Researcher: The target is a PRD domain-containing protein from Staphylococcus, possibly just one domain of it.

Target sequence: MDYTRLIIISTLPKDEIGFIAMHIVNASLDENIANIYEITKIIKSMLDIVRYHFNLAINEDELNYSRFMTHLKFFSQRLISHQSLNEVTDESLLEALKQKHAKSDACVDKIADFLLKHYHHQLSNDERVYLILHIARLLK

Starting minibinder: QSAMRAAFRLLDDALQAEKDGDKAGIISIVKAIFRMKRQTTDPEVRFNLSILLGEFEDDFDDDELEDILADDDDEQ

The two are predicted to dock like this:
Amino acid sequence: MDYTRLIIISTLPKDEIGFIAMHIVNASLDENIANIYEITKIIKSMLDIVRYHFNLAINEDELNYSRFMTHLKFFSQRLISHQSLNEVTDESLLEALKQKHAKSDACVDKIADFLLKHYHHQLSNDERVYLILHIARLLK
Amino acid sequence: QSAMRAAFRLLDDALQAEKDGDKAGIISIVKAIFRMKRQTTDPEVRFNLSILLGEFEDDFDDDELEDILADDDDEQ
């Protein structure tokens, strides 16, 4: 058994093994095991930032937690593949959401600092909108 | 991608209607987002449209929600 795959399996939360297994099958065509490990680290790091910022007791059976994890999957896949969405940056929309969801925006600032420092990735305005919305829904 | 671009415009308009107290405007926009969600076959787009709809989940009473959902059904 490949040590890299063993490390990935042993470091993942139990409930997400099926999720990662699905992507391991797809990634064997286009990505190496190191990228799968890095995607998993990004997801865990972003989740930890949110959990500690809000002092959340995460209930993995909650629908909002499942929705947030699904967003982190899509986000991390795009980040690793260096894909960007066709961005329509409306500063009006982003500013309105920052005002409506100031608590979520403060958490997104921490996520932005982490991604810039550790992955040299500067969040786009569209990425900020998605993160604000998903975190705000998680807090409901 | 172009569906989400249109959805973000609708969200911006709905947030402005919310500031203006224009509840009929919010309802009309939410109905449009529901139609987009019904029409898309892309699971990521469908998921993201559901998140946008969540911004207004608490704005509506049961009668208003029934109207929104009935429009989705009454169209066909």
């Amino acid at each position: 058994m490949d040590y890299t795959r063993l490390i990935i399996i042993s470091t993942l939360p139990k409930d997400e093994i099926g999720f990662i297994a699905m992507h391991i099958v797809n990634a064997s065509l286009d990505e190496n095991i190191a990228n799968i490990y890095e995607i998993t680290k990004i997801i865990k790091s972003m989740l930890d930032i949110v959990r500690y910022h809000f002092n959340l007791a995460i209930n993995e059976d909650e629908l909002n937690y499942s929705r947030f994890m699904t967003h982190l999957k899509f986000f991390s896949q795009r980040l690793i593949s260096h894909q960007s969405l066709n961005e329509v940056t409306d500063e009006s929309l982003l500013e309105a959401l920052k005002q409506k969801h100031a608590k979520s925006d403060a958490c997104v600032d921490k996520i932005a600092d982490f991604l810039l420092k550790h992955y040299h990735h500067q969040l786009s305005n569209d990425e900020r909108v998605y993160l604000i919305l998903h975190i705000a829904r998680l807090l409901k | 991608q172009s569906a989400m671009r249109a959805a973000f415009r609708l969200l911006d308009d709905a947030l402005q209607a919310e500031k203006d107290g224009d509840k009929a405007g919010i309802i009309s926009i939410v109905k449009a987002i529901f139609r987009m969600k019904r029409q898309t076959t892309d699971p990521e787009v469908r998921f993201n449209l559901s998140i946008l709809l969540g911004e207004f989940e608490d704005d509506f009473d049961d009668d208003e929600l029934e109207d929104i959902l009935a429009d989705d059904d009454d169209e066909q």

Where is the site?

Modeller: It is mostly helical, with target Leu93, Tyr130 and Leu133 among charged residues such as Asp90, Lys100 and Arg137. The binder meets it with helices 1 and 3. All structures and outcomes here are model predictions, so experiments might show something different.

Researcher: What does mutating binder Phe8 to Ile, in helix 1, do?

Modeller: The design ranks worse than the start and is dropped. Phe8 lies against target Leu93, Asp126, Val129 and Tyr130. The variant has no reliable pose, but the smaller, branched Ile probably cannot span that patch.

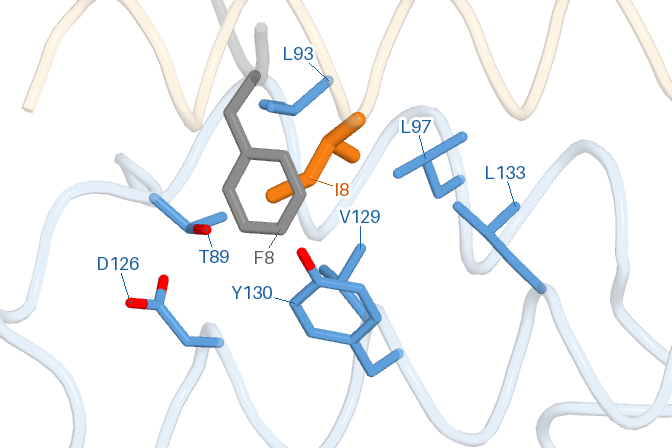
Phe8 to Ile near target Leu93, Val129 and Tyr130, with the old side chain gray, the new one orange and target residues blue. Only one of the repeated predictions is pictured each time, with dashes for its possible hydrogen bonds; the description keeps to bonds found in a majority of the models.

Researcher: And Glu55 to Tyr, in helix 3?

Modeller: It is a poorer predicted binder, so Glu stays. Glu55 forms a salt bridge with target Lys100, hydrogen-bonds to His101 and touches Leu133. Tyr's placement is uncertain, but losing the negative charge is a likely cost.

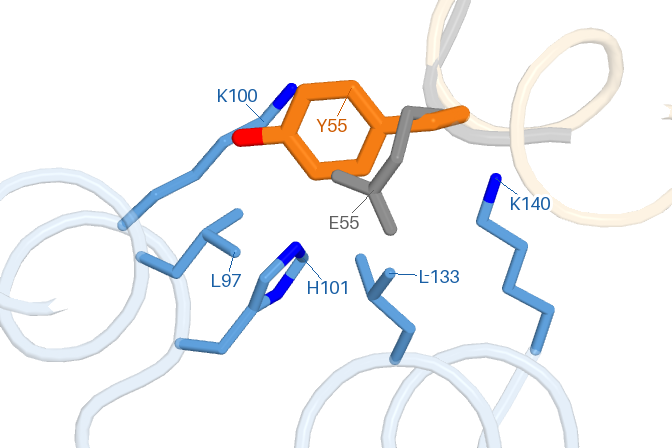
Glu55 to Tyr, laid onto the earlier pose, near target Lys100 and His101.

Researcher: What about Gln1 to Glu with Phe8 to Tyr?

Modeller: The pair comes out behind in the prediction, and the start remains the best design so far. Gln1, in a loop, touches target Leu85, and the variant cannot be placed with confidence. Tyr's hydroxyl may suit Phe8's largely nonpolar patch poorly, though either mutation could be responsible.

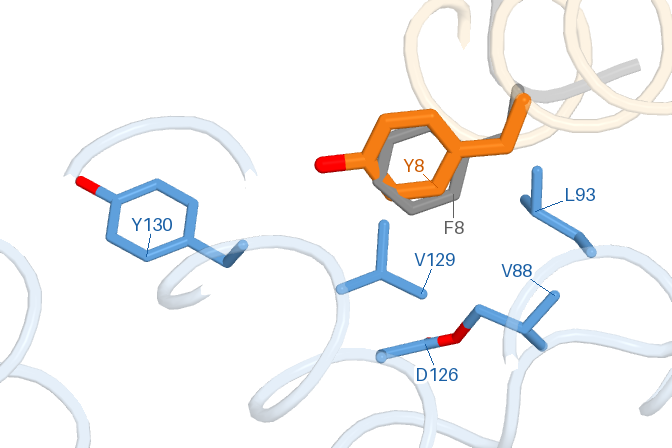
Phe8 to Tyr near target Leu93, Asp126 and Tyr130.

Researcher: How does Phe47 to Met fare, in helix 3?

Modeller: It ranks better and becomes the best design so far. Met keeps Phe's contacts with target Arg67, Thr70, His71 and His134 but leaves Phe74, while binder Asn48 gains a hydrogen bond to target His134. A slimmer side chain may fit this fairly polar spot more easily.

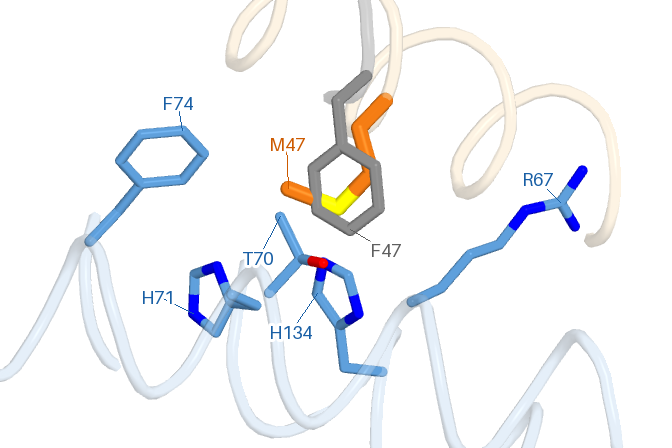
Phe47 to Met near target Arg67, Thr70, His71 and His134.

Researcher: And Ile51 to Thr, one turn along?

Modeller: That ranks far worse and is discarded. Ile51 nestles against target Leu133, His134 and Arg137. No dependable pose emerges with Thr, which is smaller and more polar, suggesting that this position needs nonpolar bulk.

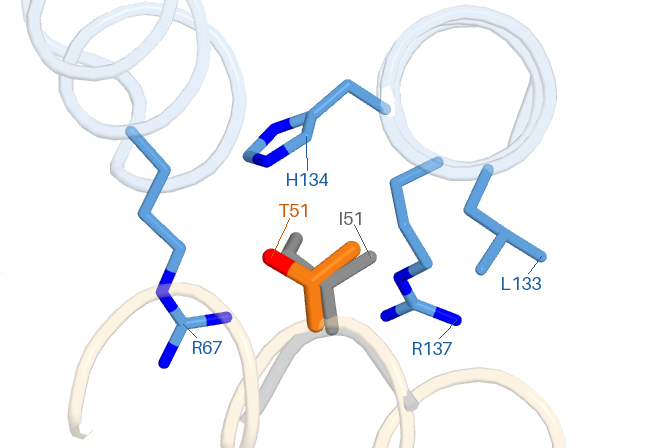
Ile51 to Thr, laid onto the earlier pose, near target Leu133, His134 and Arg137.

Researcher: What happens with Asn48 to Phe plus Ile51 to His?

Modeller: This is a much poorer predicted binder, and neither mutation is kept. Phe cannot make Asn48's hydrogen bond to target His134, and His puts a polar ring where Ile met target Leu133. The pose is uncertain, and the two effects cannot be separated.

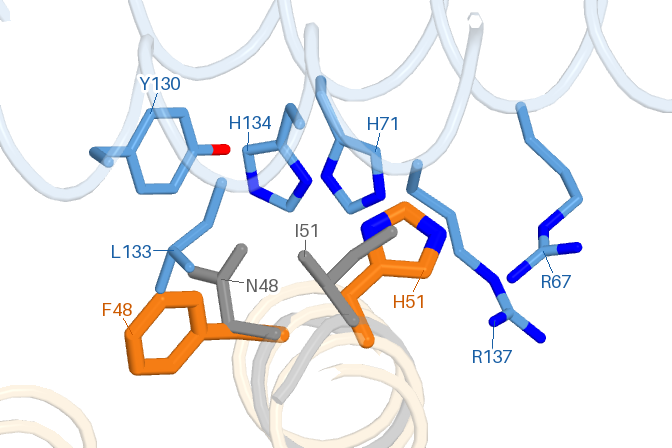
Asn48 to Phe and Ile51 to His near target Tyr130, Leu133 and His134.

Researcher: Back in helix 1, what about Asp12 to Lys?

Modeller: Lys comes out ahead in the prediction and is carried forward. Asp12 sat close to target Asp90, negative beside negative. Lys forms a salt bridge there, hydrogen-bonds to target Ser92 and still touches Leu93. Turning repulsion into attraction probably explains the gain, even though binder Lys37 now approaches the like-charged target Arg67.

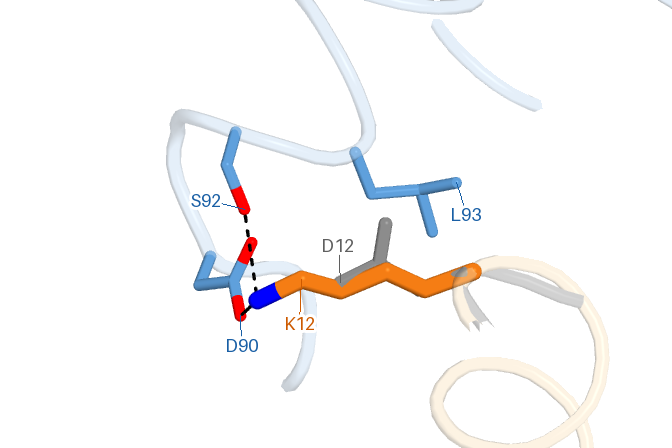
Asp12 to Lys near target Asp90, Ser92 and Leu93.

Researcher: And Lys12 to Arg?

Modeller: It ranks about the same, so Lys stays. Arg retains the salt bridge to target Asp90 and the Leu93 contact, without the hydrogen bond to Ser92. The positive charge seems to be what counts.

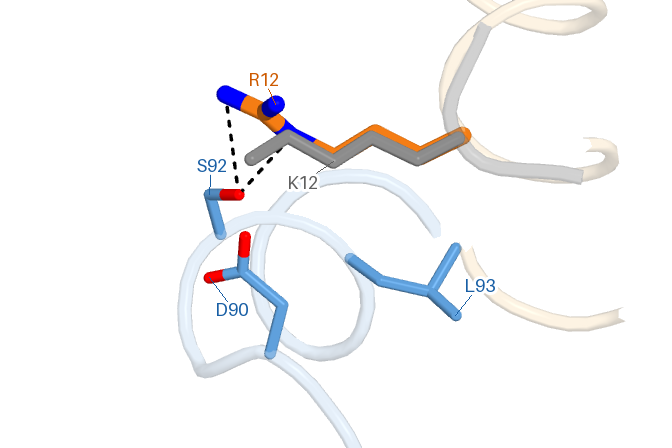
Lys12 to Arg near target Asp90, Ser92 and Leu93.

Researcher: What does Gly54 to Ala do in helix 3?

Modeller: It gives a better predicted binder, now the best design so far. The backbone hydrogen bond to target Arg137 persists, and the new methyl rests against that residue. Binder Glu57 and Asp58 also gain contacts with target Arg137, binder Asn48 hydrogen-bonds to target Tyr130, and the Lys37 repulsion disappears, along with some other contacts. Ala may both fill a small gap and steady the helix.

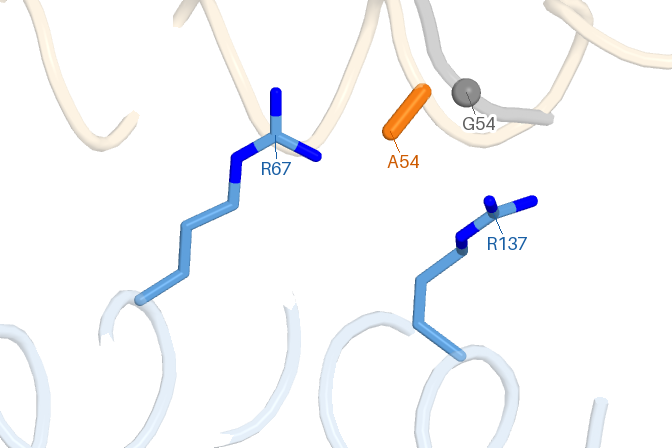
Gly54 to Ala near target Arg67 and Arg137.

Researcher: How about Met47 to Asn with Leu52 to Phe?

Modeller: Together they rank better, and both are kept. Asn47 touches target Arg67 and Thr70, as Met did, and adds a hydrogen bond to the Arg67 backbone. Leu52 only grazed target Tyr130 and Leu133, whereas the larger Phe sits against both. Binder Pro43 also reaches target Phe74. Either mutation could account for the gain.

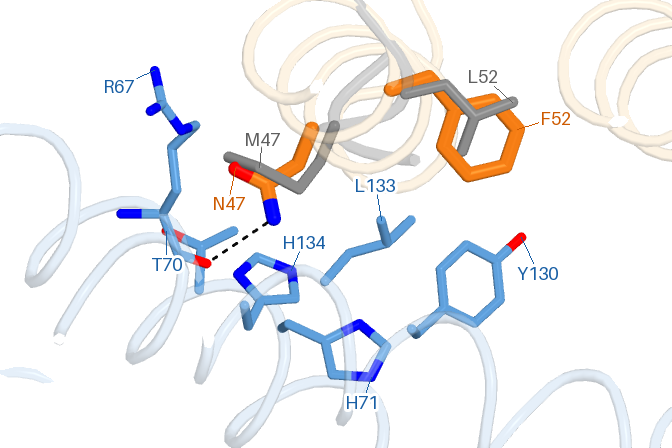
Met47 to Asn and Leu52 to Phe near target Arg67, Thr70, Tyr130 and Leu133.

Researcher: And Arg5 to His with Glu55 to Met?

Modeller: This design falls behind in the prediction and is set aside. In helix 1, His5 only brushes target Val88, which Arg lay against. Met55 touches target Leu97 and Leu133 but gives up Glu's bonds to Lys100 and His101. That echoes the Tyr55 result, although His5 may share the blame.

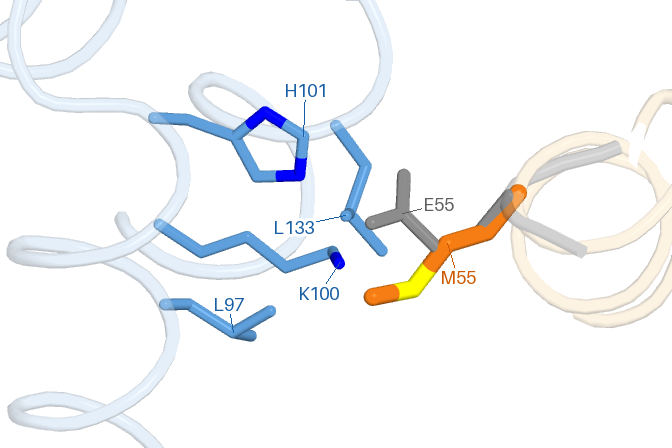
Glu55 to Met near target Leu97, Lys100, His101 and Leu133.

Researcher: What about Pro43 to Met, in helix 3?

Modeller: The ranking hardly moves, and Pro stays. Pro rests on target Phe74, while Met scarcely reaches it, so that contact appears to matter little.

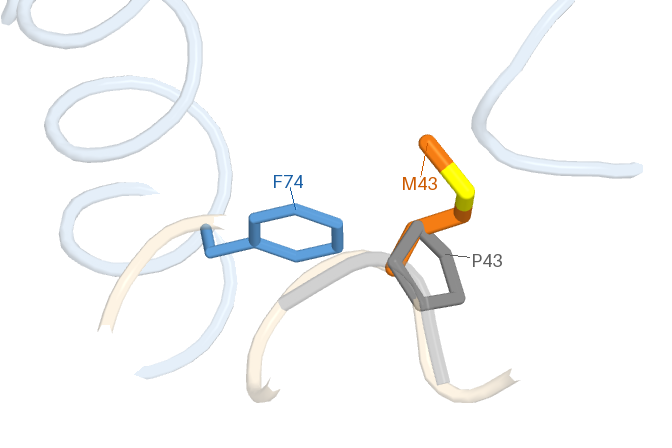
Pro43 to Met near target Phe74.

Researcher: And Glu57 to Trp, in the same helix?

Modeller: It comes out level in the prediction and is not adopted. Glu's salt bridge to target Arg137 goes, and Trp finds no lasting contact. The bridge may be dispensable, or offset as binder Phe8 and Ser50 reach target Thr89 and Arg67, respectively.

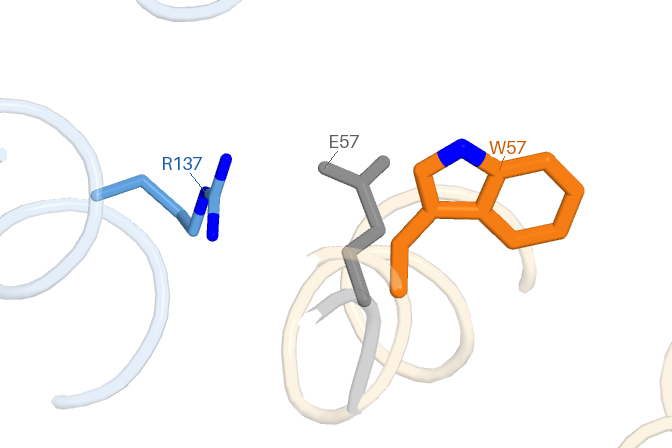
Glu57 to Trp near target Arg137.

Researcher: How does Leu11 to Val with Ala54 to Gln fare?

Modeller: It ranks far worse, so both are dropped. In helix 1, the shorter Val loses Leu11's contact with target Leu93. Gln54 still touches target Arg137 but trades the backbone hydrogen bond there for a bond to Asn64. Binder Met4 and Asn48 also lose interactions with target Tyr130, with Asn48 bonding to target His71 and His134 instead. The interface seems to shift, and either mutation could cause that.

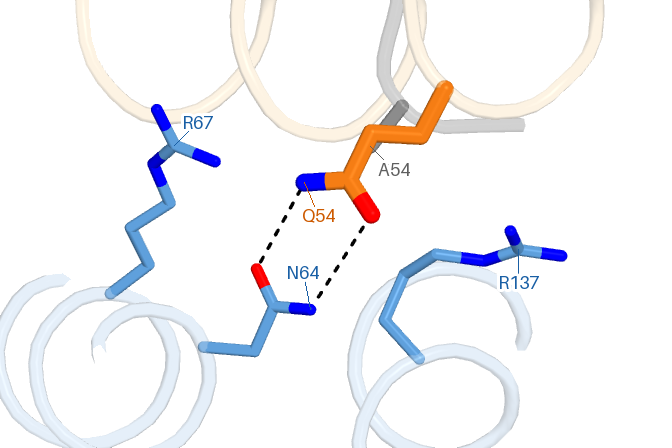
Ala54 to Gln near target Asn64, Arg67 and Arg137.

Researcher: What does Glu55 to Asp do?

Modeller: It is a comparable predicted binder, and Glu is retained. Though shorter, Asp keeps the salt bridge to target Lys100, the hydrogen bond to His101 and the Leu133 contact. Alongside Tyr and Met, this suggests that charge matters more than length here.

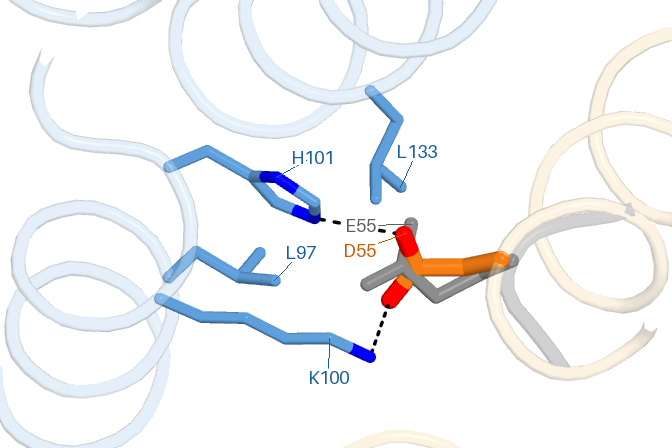
Glu55 to Asp near target Lys100, His101 and Leu133.

Researcher: And Glu18 to Asp with Ile51 to Gln?

Modeller: The pair lands far behind in the prediction and is discarded. In helix 1, Asp18 loses Glu's salt bridge to target Lys100, probably for lack of reach. Gln51 hydrogen-bonds to target His134 and the Leu133 backbone but loses Ile's contact with Arg137. Every polar replacement for Ile51 appears in a much lower-ranked design, though only Thr is tested alone.

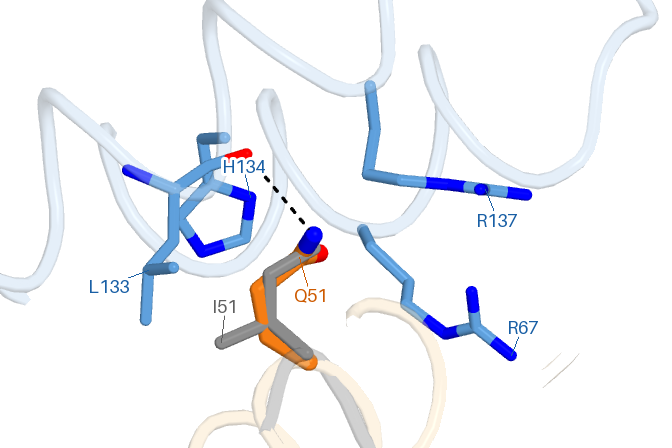
Ile51 to Gln near target Leu133, His134 and Arg137.

Researcher: Which design is best overall?

Modeller: The one combining Asp12 to Lys, Phe47 to Asn, Leu52 to Phe and Gly54 to Ala. It ranks far better than the start, with a confidently predicted interface.

Final sequence: QSAMRAAFRLLKDALQAEKDGDKAGIISIVKAIFRMKRQTTDPEVRNNLSIFLAEFEDDFDDDELEDILADDDDEQ

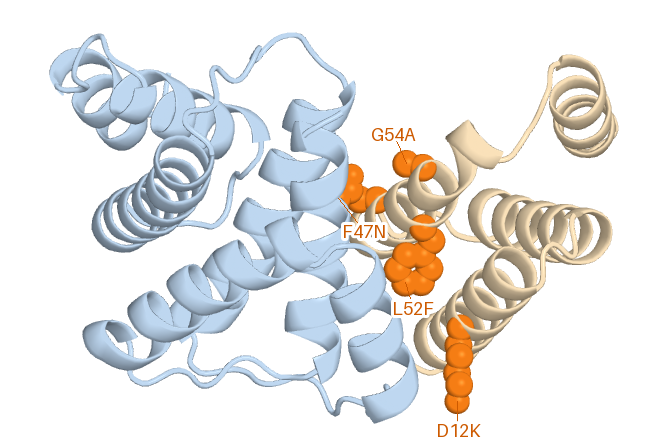
The final complex, with the target pale blue, the binder pale orange and side chains that differ from the start as orange spheres.

Researcher: So what does this target want from a binder?

Modeller: The predictions favor a nonpolar core, with binder Phe8 against target Leu93, Val129 and Tyr130, and binder Ile51 against target Leu133, His134 and Arg137. Around it they favor matched charges: Lys or Arg at binder position 12 for target Asp90, and Glu or Asp at binder position 55 for target Lys100 and His101. Ala suits position 54, and position 47 prefers something slimmer than Phe.

Asn47 and Phe52 are supported only as a pair, and the case for keeping binder Arg5, Leu11, Glu18 and Asn48 also rests on paired mutations. Positions 43 and 57 look tolerant. The predictions argue against shrinking Phe8, making position 51 polar, removing the charge at position 55, or placing an acidic side chain beside target Asp90.